The target is the ribosome-associated translation inhibitor RaiA from a Dependentiae bacterium.

Target sequence: MQKRIVYKGMESTPVLEEFANKHLEKVEKLLDPQRTPIVIDLVLENAAVHSHHKVTLSLKTPEYNLIASHEGPEMYQEIDRVTDKMVREIRRAKERLDSIHKGKNDN

Starting binder sequence: SKERREKVKKLIEKIEEAIKEGDPSAFNIHFNEALDIIYKMARKAGATEELEKIVSLLKKVLESGKVDPEELKKGLEQLFKEVVEAENQ

Predicted structure:
Amino acid sequence: MQKRIVYKGMESTPVLEEFANKHLEKVEKLLDPQRTPIVIDLVLENAAVHSHHKVTLSLKTPEYNLIASHEGPEMYQEIDRVTDKMVREIRRAKERLDSIHKGKNDN
Amino acid sequence: SKERREKVKKLIEKIEEAIKEGDPSAFNIHFNEALDIIYKMARKAGATEELEKIVSLLKKVLESGKVDPEELKKGLEQLFKEVVEAENQ
């Protein structure tokens, strides 16, 4: 598993890094660790103009190629929203894969 | 800084509301953001490794889930008060 947190236009702190890693665990727990490669990139961006924060989470596995993003004034809330969105996207993708397998039985 | 102090005060209000509404996700978000700002304030004020250890301890206590959210809030407020006092010197 390759997991990376990228800070753009801002510095990391121990509080922020630990919070982000804790939230990424919610995504990691939905993945099969044997289905490699697994690439997780979390980009935390402070846009200097108007003090907006953009959070982008990308997940690439043999089964998934998913991107979730959120933008707003509160970085910590955007991290929470983006990780929840990715969890929903993974579950939705799993349901589609399950539906495809069932559809092969002439339905 | 003055902006950081005001932001922490607003986050404490949001923490109070999260406790009142029984919203642990909102509590966690606002608590961590407030703690991060306080950490940055302490570093800028020239605060020592002692304050960094207190920040780390408070975060560990938060994540344990074993301490009443109201007591966690009181700890955060006390830390904030101490850091503000350090800035004023």

Nothing here is measured: every structure and every effect on binding is a prediction.

## Step 1: S25N, E33Q

Put simply, S25N with E33Q is predicted to make this binder stick more tightly. Both sit in binder helix 2. S25 only grazes target D80, whereas N25 hydrogen-bonds to it. E33 holds a negative charge near target E74; neutral Q33 hydrogen-bonds to that residue and still rests against target Y76. Either the new bonds or the relieved repulsion could explain the gain. This variant becomes the parent.

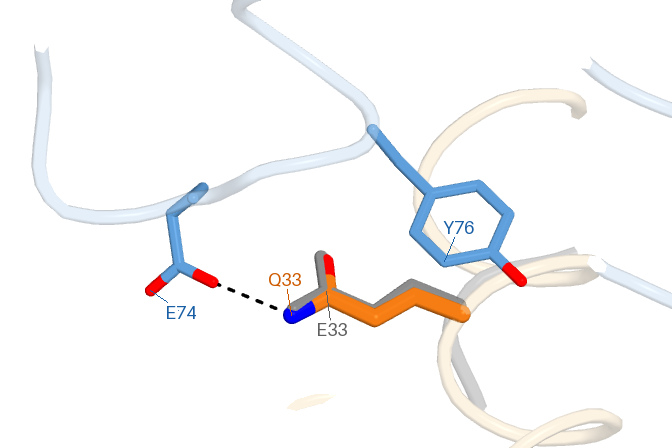
E33Q beside target E74 and Y76, with the old side chain gray, the new one orange and target residues blue. These views use one predicted model apiece and draw its polar contacts as dashes; the discussion ignores those that don't recur across predictions.

## Step 2: I29M, D36R

Variant I29M/D36R, modelled against the target, shows a large loss in affinity. It cannot be placed reliably. In the parent, helix 2 sets I29 against target Y76, Q77 and D80, while D36 hydrogen-bonds to target T13 and Y76. A long, positive arginine probably cannot reproduce those bonds, though methionine may also contribute. The parent stays.

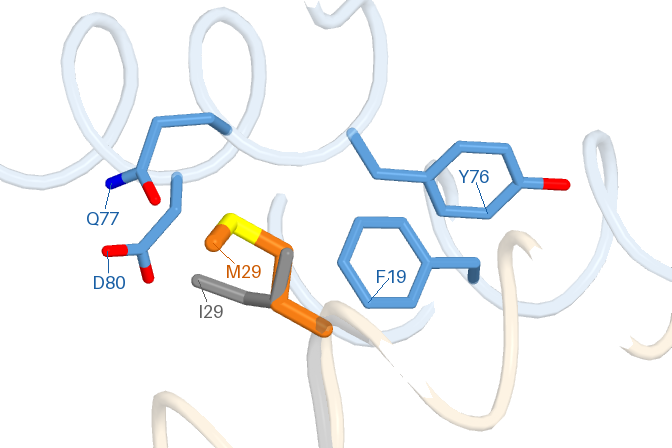
I29M laid onto the parent's pose, near target F19, Y76, Q77 and D80.

## Step 3: K7R, N28I, Q33V, L35H

Binding-wise, the K7R/N28I/Q33V/L35H variant is predicted to be severely impaired. Its position on the target is uncertain. In the parent, K7 of helix 1 forms a salt bridge with target E74, and N28 skims target F19 and H23. Valine cannot supply Q33's hydrogen bond, and histidine is more polar than the L35 that meets target V15, so both are suspects.

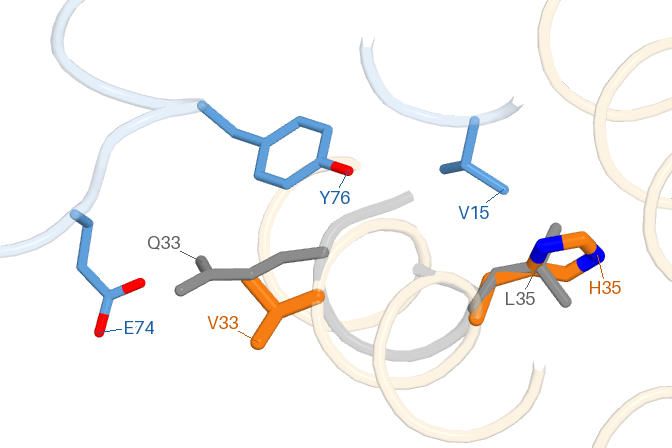
Q33V and L35H with target V15, E74 and Y76.

## Step 4: N28Y, Q33Y, L35Q, K59N

As a result of N28Y, Q33Y, L35Q and K59N, computed affinity decreases. Y28 gains real contact with target F19 and H23, and N59 in helix 3 hydrogen-bonds to target E18, which K59 simply leans on. However, Y33 touches target E74 and Y76 without the hydrogen bond, and polar Q35 now faces target V15. These costs may outweigh the additions. The parent is unchanged.

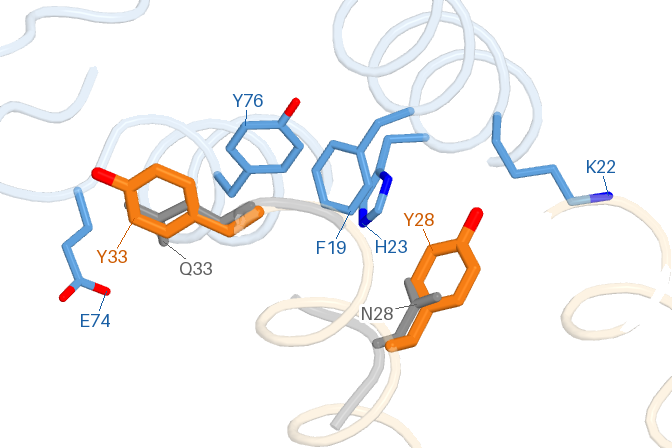
Q33Y and N28Y with target F19, K22, H23, E74 and Y76.

## Step 5: Q33L, L35Q

The Q33L/L35Q variant is set against the parent, and its predicted binding is far inferior. No dependable pose emerges. The pair takes a hydrogen-bonding group away from target E74 and puts one beside nonpolar target V15, plausibly a mismatch at both sites.

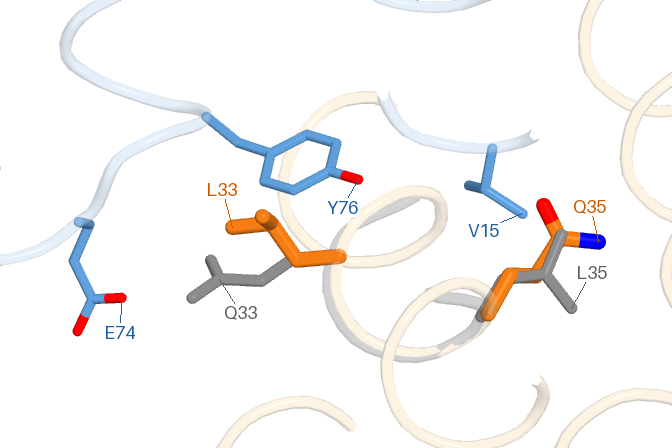
Q33L and L35Q laid onto the parent's pose, near target V15, E74 and Y76.

## Step 6: D36K, Y39E

Per the model, binding after D36K and Y39E moves sharply downward. The binder adopts another pose, in which neither new residue keeps hold of the target. D36's hydrogen bonds are gone, as is Y39's contact with target T13 and P14, suggesting that this stretch of helix 2 helps fix the orientation.

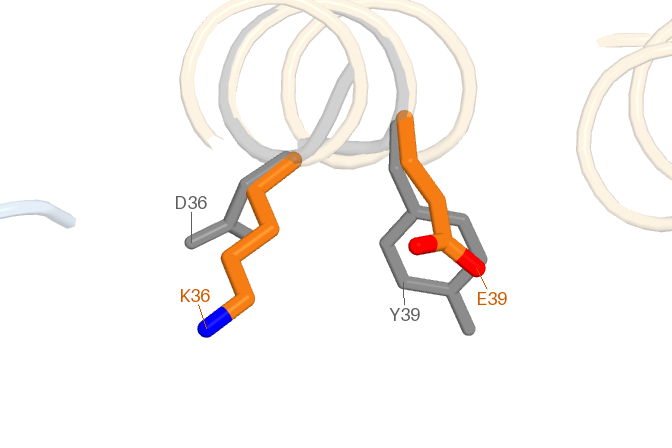
D36K and Y39E with the parent laid onto the new pose, and no target residue near enough to draw.

## Step 7: K7Y, N25D, I29V, L35F

Put simply, K7Y, N25D, I29V and L35F are expected to make this binder stick far less tightly. The model cannot settle on a placement. Judging from the parent, Y7 forfeits the salt bridge to target E74, and D25 would put like charge beside target D80. V29 and F35 also resize nonpolar contacts, so the cause remains open.

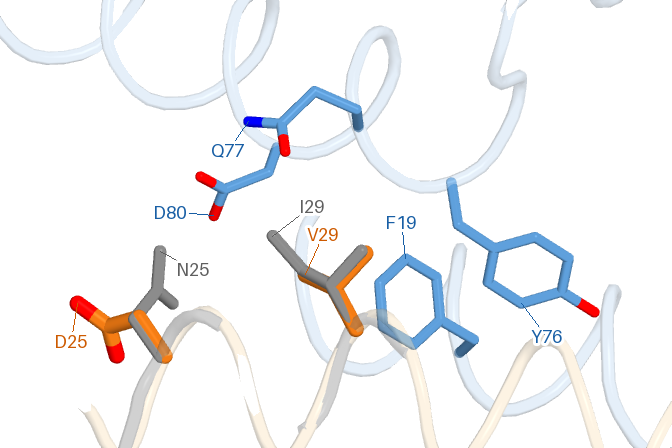
I29V and N25D laid onto the parent's pose, near target F19, Y76, Q77 and D80.

## Step 8: K7E, N25S, I29T, D36T

Variant K7E/N25S/I29T/D36T shows a large predicted loss in affinity. Its pose is again unreliable. E7 reverses the charge facing target E74, S25 undoes the asparagine that reaches target D80, T29 offers less nonpolar surface, and T36 removes the carboxylate that bonds to target T13 and Y76. Any of these could matter.

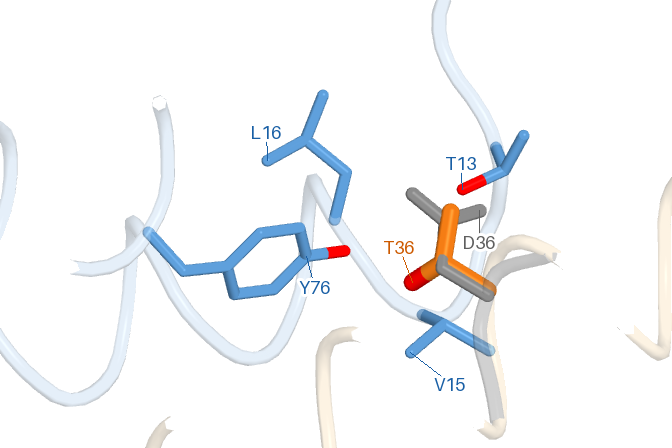
D36T laid onto the parent's pose, near target T13, V15, L16 and Y76.

## Step 9: I12L, N32F, E63A, K74A

Binding-wise, the I12L/N32F/E63A/K74A variant is predicted to be improved. N32 in helix 2 already meets target F19 and Y76; F32 keeps both and adds target V15. Binder L58 in helix 3 now settles against target P14, V15 and E18, while binder K59 leaves E18.

Binder positions 12, 63 and 74 make no lasting target contact before or after. An aromatic ring on a largely nonpolar patch is therefore the likeliest explanation, although N32F is not tested alone. All four mutations carry forward in the new parent.

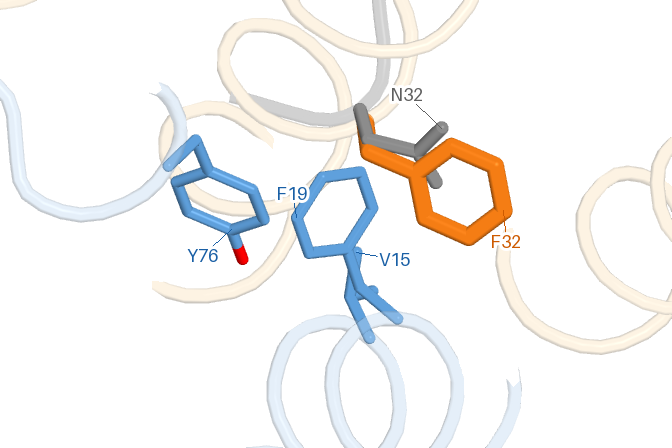
N32F with target V15, F19 and Y76.

## Step 10: N28D, F32Y, R43W, L62S

As a result of N28D, F32Y, R43W and L62S, modelled affinity roughly holds. Y32 keeps F32's partners, D28 forms a salt bridge with target K22, and S62 in helix 3 adds a hydrogen bond to target E18, which L62 only rests against. W43 gives up R43's salt bridge with target E11. Gains and losses may cancel, and the parent is kept.

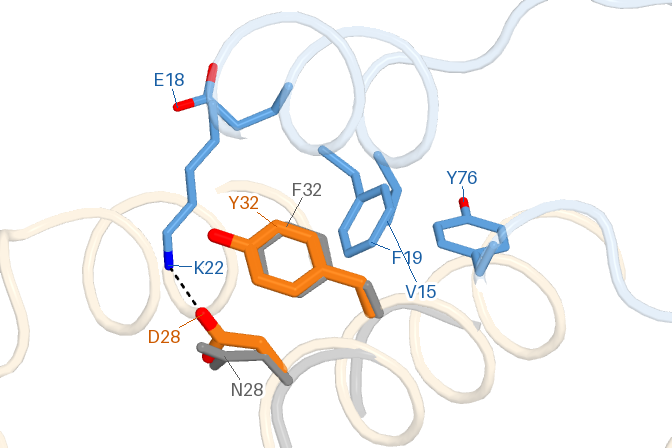
F32Y and N28D with target V15, E18, F19, K22 and Y76.

## Step 11: K44D, K59A

The K44D/K59A variant is set against the parent, and its predicted binding is essentially indistinguishable. Neither position, in helices 2 and 3 respectively, engages the target consistently in either design, which probably explains the tolerance. Neither mutation is retained.

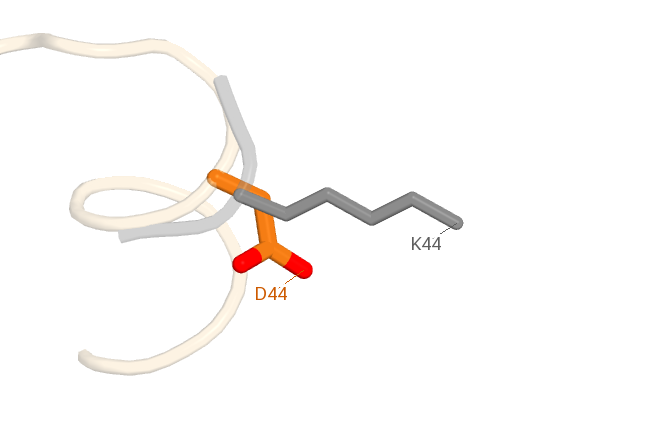
K44D, with no target residue near enough to draw.

## Step 12: I29V, F32Y, R43E, I54G

Per the model, binding after I29V, F32Y, R43E and I54G moves downward. V29 and Y32 keep their predecessors' partners. E43 loses the salt bridge to target E11, and G54 loses a faint contact with target V15. Step 10 loses the same bridge at no net cost, but here no new bond offsets it, and glycine may also loosen helix 3.

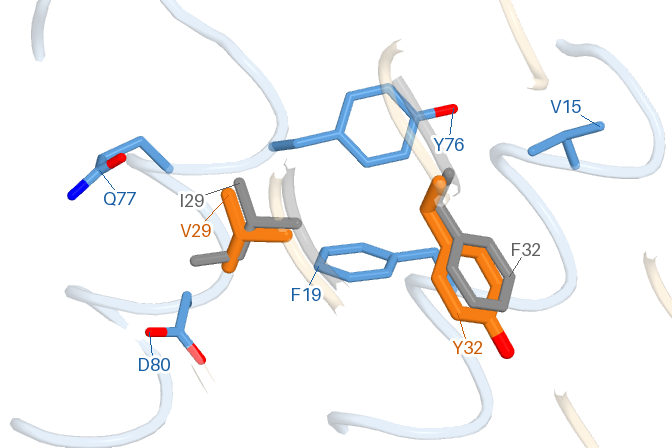
I29V and F32Y with target V15, F19, Y76, Q77 and D80.

## Step 13: Q33M, Y39V

Put simply, Q33M with Y39V is predicted to make this binder stick much less tightly. M33 touches target E74 and Y76 but makes no hydrogen bond. Small V39 leaves target T13 and P14 and just brushes V15. Binder I29 trades target Y76 and Q77 for F19, and binder R43 loses its salt bridge, suggesting that helix 2 sits differently.

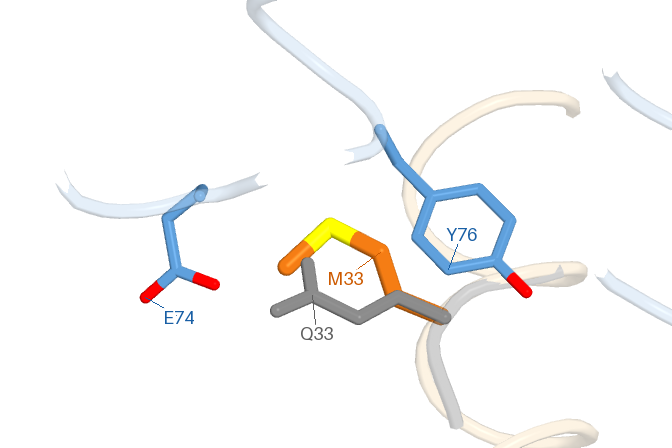
Q33M with target E74 and Y76.

## Step 14: N28M, F32R, R43A, L58M

Variant N28M/F32R/R43A/L58M shows a large computed loss in affinity. M58 keeps L58's partners, while M28 and A43 make no lasting contact, which costs the bridge to target E11. R32 forms a salt bridge with target E18 and stays against F19 and Y76, but leaves V15. A charge on this nonpolar patch is a plausible liability, even with a partner.

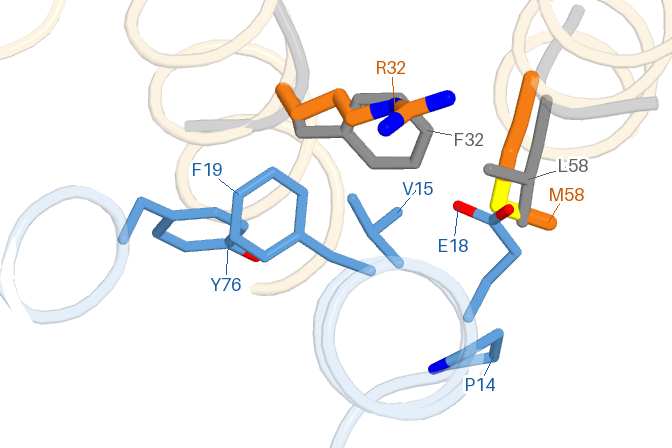
F32R and L58M with target P14, V15, E18, F19 and Y76.

## Step 15: F32H, L35E, Y39P, L62V

Binding-wise, the F32H/L35E/Y39P/L62V variant is expected to be heavily impaired. No trustworthy complex results. H32 and E35 would bring polarity and charge to target V15, P39 may distort helix 2, and V62 shortens the side chain facing target E18. Their effects cannot be separated.

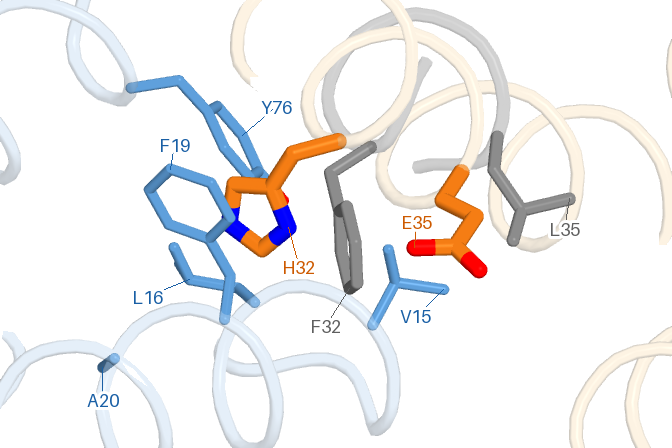
F32H and L35E laid onto the parent's pose, near target V15, L16, F19, A20 and Y76.

## Step 16: F32H, Q33E, L35Y, L58S

As a result of F32H, Q33E, L35Y and L58S, predicted affinity decreases steeply. H32 retains F32's partners, but E33 restores like charge beside target E74, whose salt bridge passes from binder K7 to binder K14. Y35 and S58 hardly reach target V15, and S58 also leaves target P14. Repulsion and thinner nonpolar cover probably both contribute.

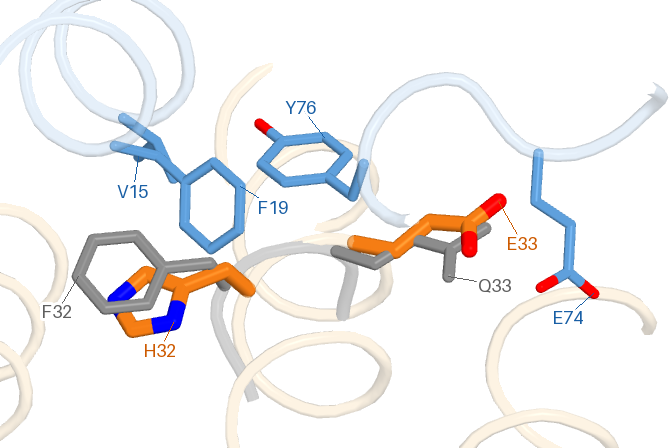
F32H and Q33E with target V15, F19, E74 and Y76.

## Step 17: Q33R, Y39I, L58V, L62K

The Q33R/Y39I/L58V/L62K variant is set against the parent, and its modelled binding is far inferior. R33 forms a salt bridge with target E74, but binder K7 loses its own. I39 and K62 keep the old partners, V58 no longer reaches target P14, and binder I29 shifts from target Y76 and Q77 to F19. The new charge pair apparently does not make up for the disturbed fit.

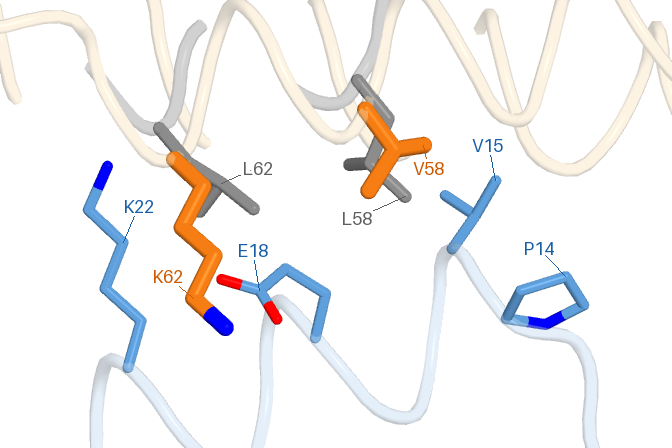
L58V and L62K with target P14, V15, E18 and K22.

## Step 18: I29L, L62F

Per the model, binding after I29L and L62F moves downward. F62 adds target K22 to the contact with E18. L29 keeps target Y76 and Q77 but loses D80, as does binder N25, and binder F32 lets go of target V15. Even these nonpolar swaps seem to unsettle neighboring contacts.

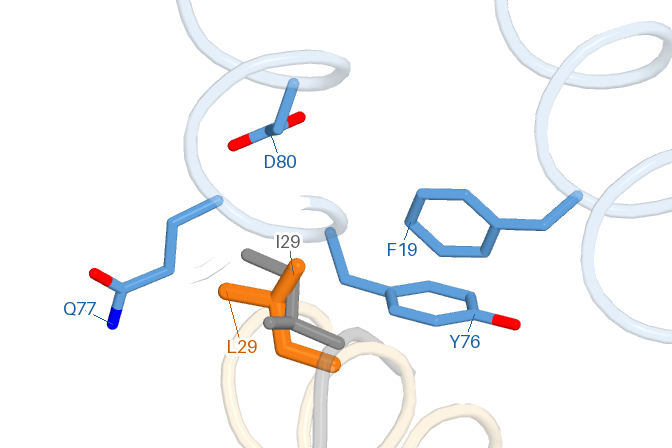
I29L with target F19, Y76, Q77 and D80.

## Step 19: F32W, K40S, R43N, L62H

Put simply, F32W, K40S, R43N and L62H are predicted to make this binder stick less tightly. W32 extends to target E18 and H62 hydrogen-bonds to it, while binder L58 loses touch with it. S40 has far less contact with target T13 than K40, and N43 drops the bridge to target E11. Those losses may outweigh the larger ring's reach.

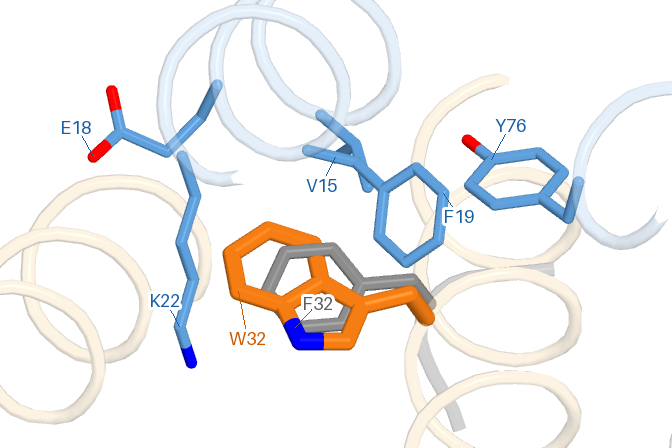
F32W with target V15, E18, F19, K22 and Y76.

## The final design

The best design comes from step 9 and carries I12L, S25N, N32F, E33Q, E63A and K74A. It is predicted to bind far better than the start, with a confidently modelled interface.

Final binder sequence: SKERREKVKKLLEKIEEAIKEGDPNAFNIHFFQALDIIYKMARKAGATEELEKIVSLLKKVLASGKVDPEELKAGLEQLFKEVVEAENQ

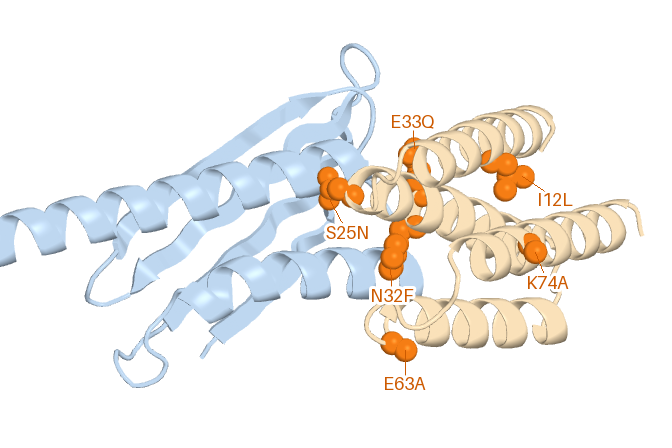
The final complex, with the target pale blue, the binder pale orange and side chains that differ from the start as orange spheres.

## What the predictions favor

Binder helix 2 carries most of the interface. The predictions favor an aromatic residue at binder 32 against target V15, F19 and Y76: phenylalanine, with tyrosine apparently tolerated. Around it they favor binder I29 against target Y76, Q77 and D80, binder L35 against target V15, and binder Y39 over target T13 and P14. Helix 3 adds L58 against target P14, V15 and E18, and L62 against E18.

The favored polar contacts are neutral amides at binder 25 and 33, facing target D80 and E74, and aspartate at binder 36, bonding to target T13 and Y76. Binder K7 and R43 pair with target E74 and E11, although the R43 bridge appears replaceable.

The predictions disfavor negative charge beside target E74 or D80, charged or small polar residues around target V15, and replacing binder D36 or Y39. An added salt bridge or hydrogen bond does not reliably compensate for lost packing. Because every step combines mutations, these preferences for individual positions remain inferences.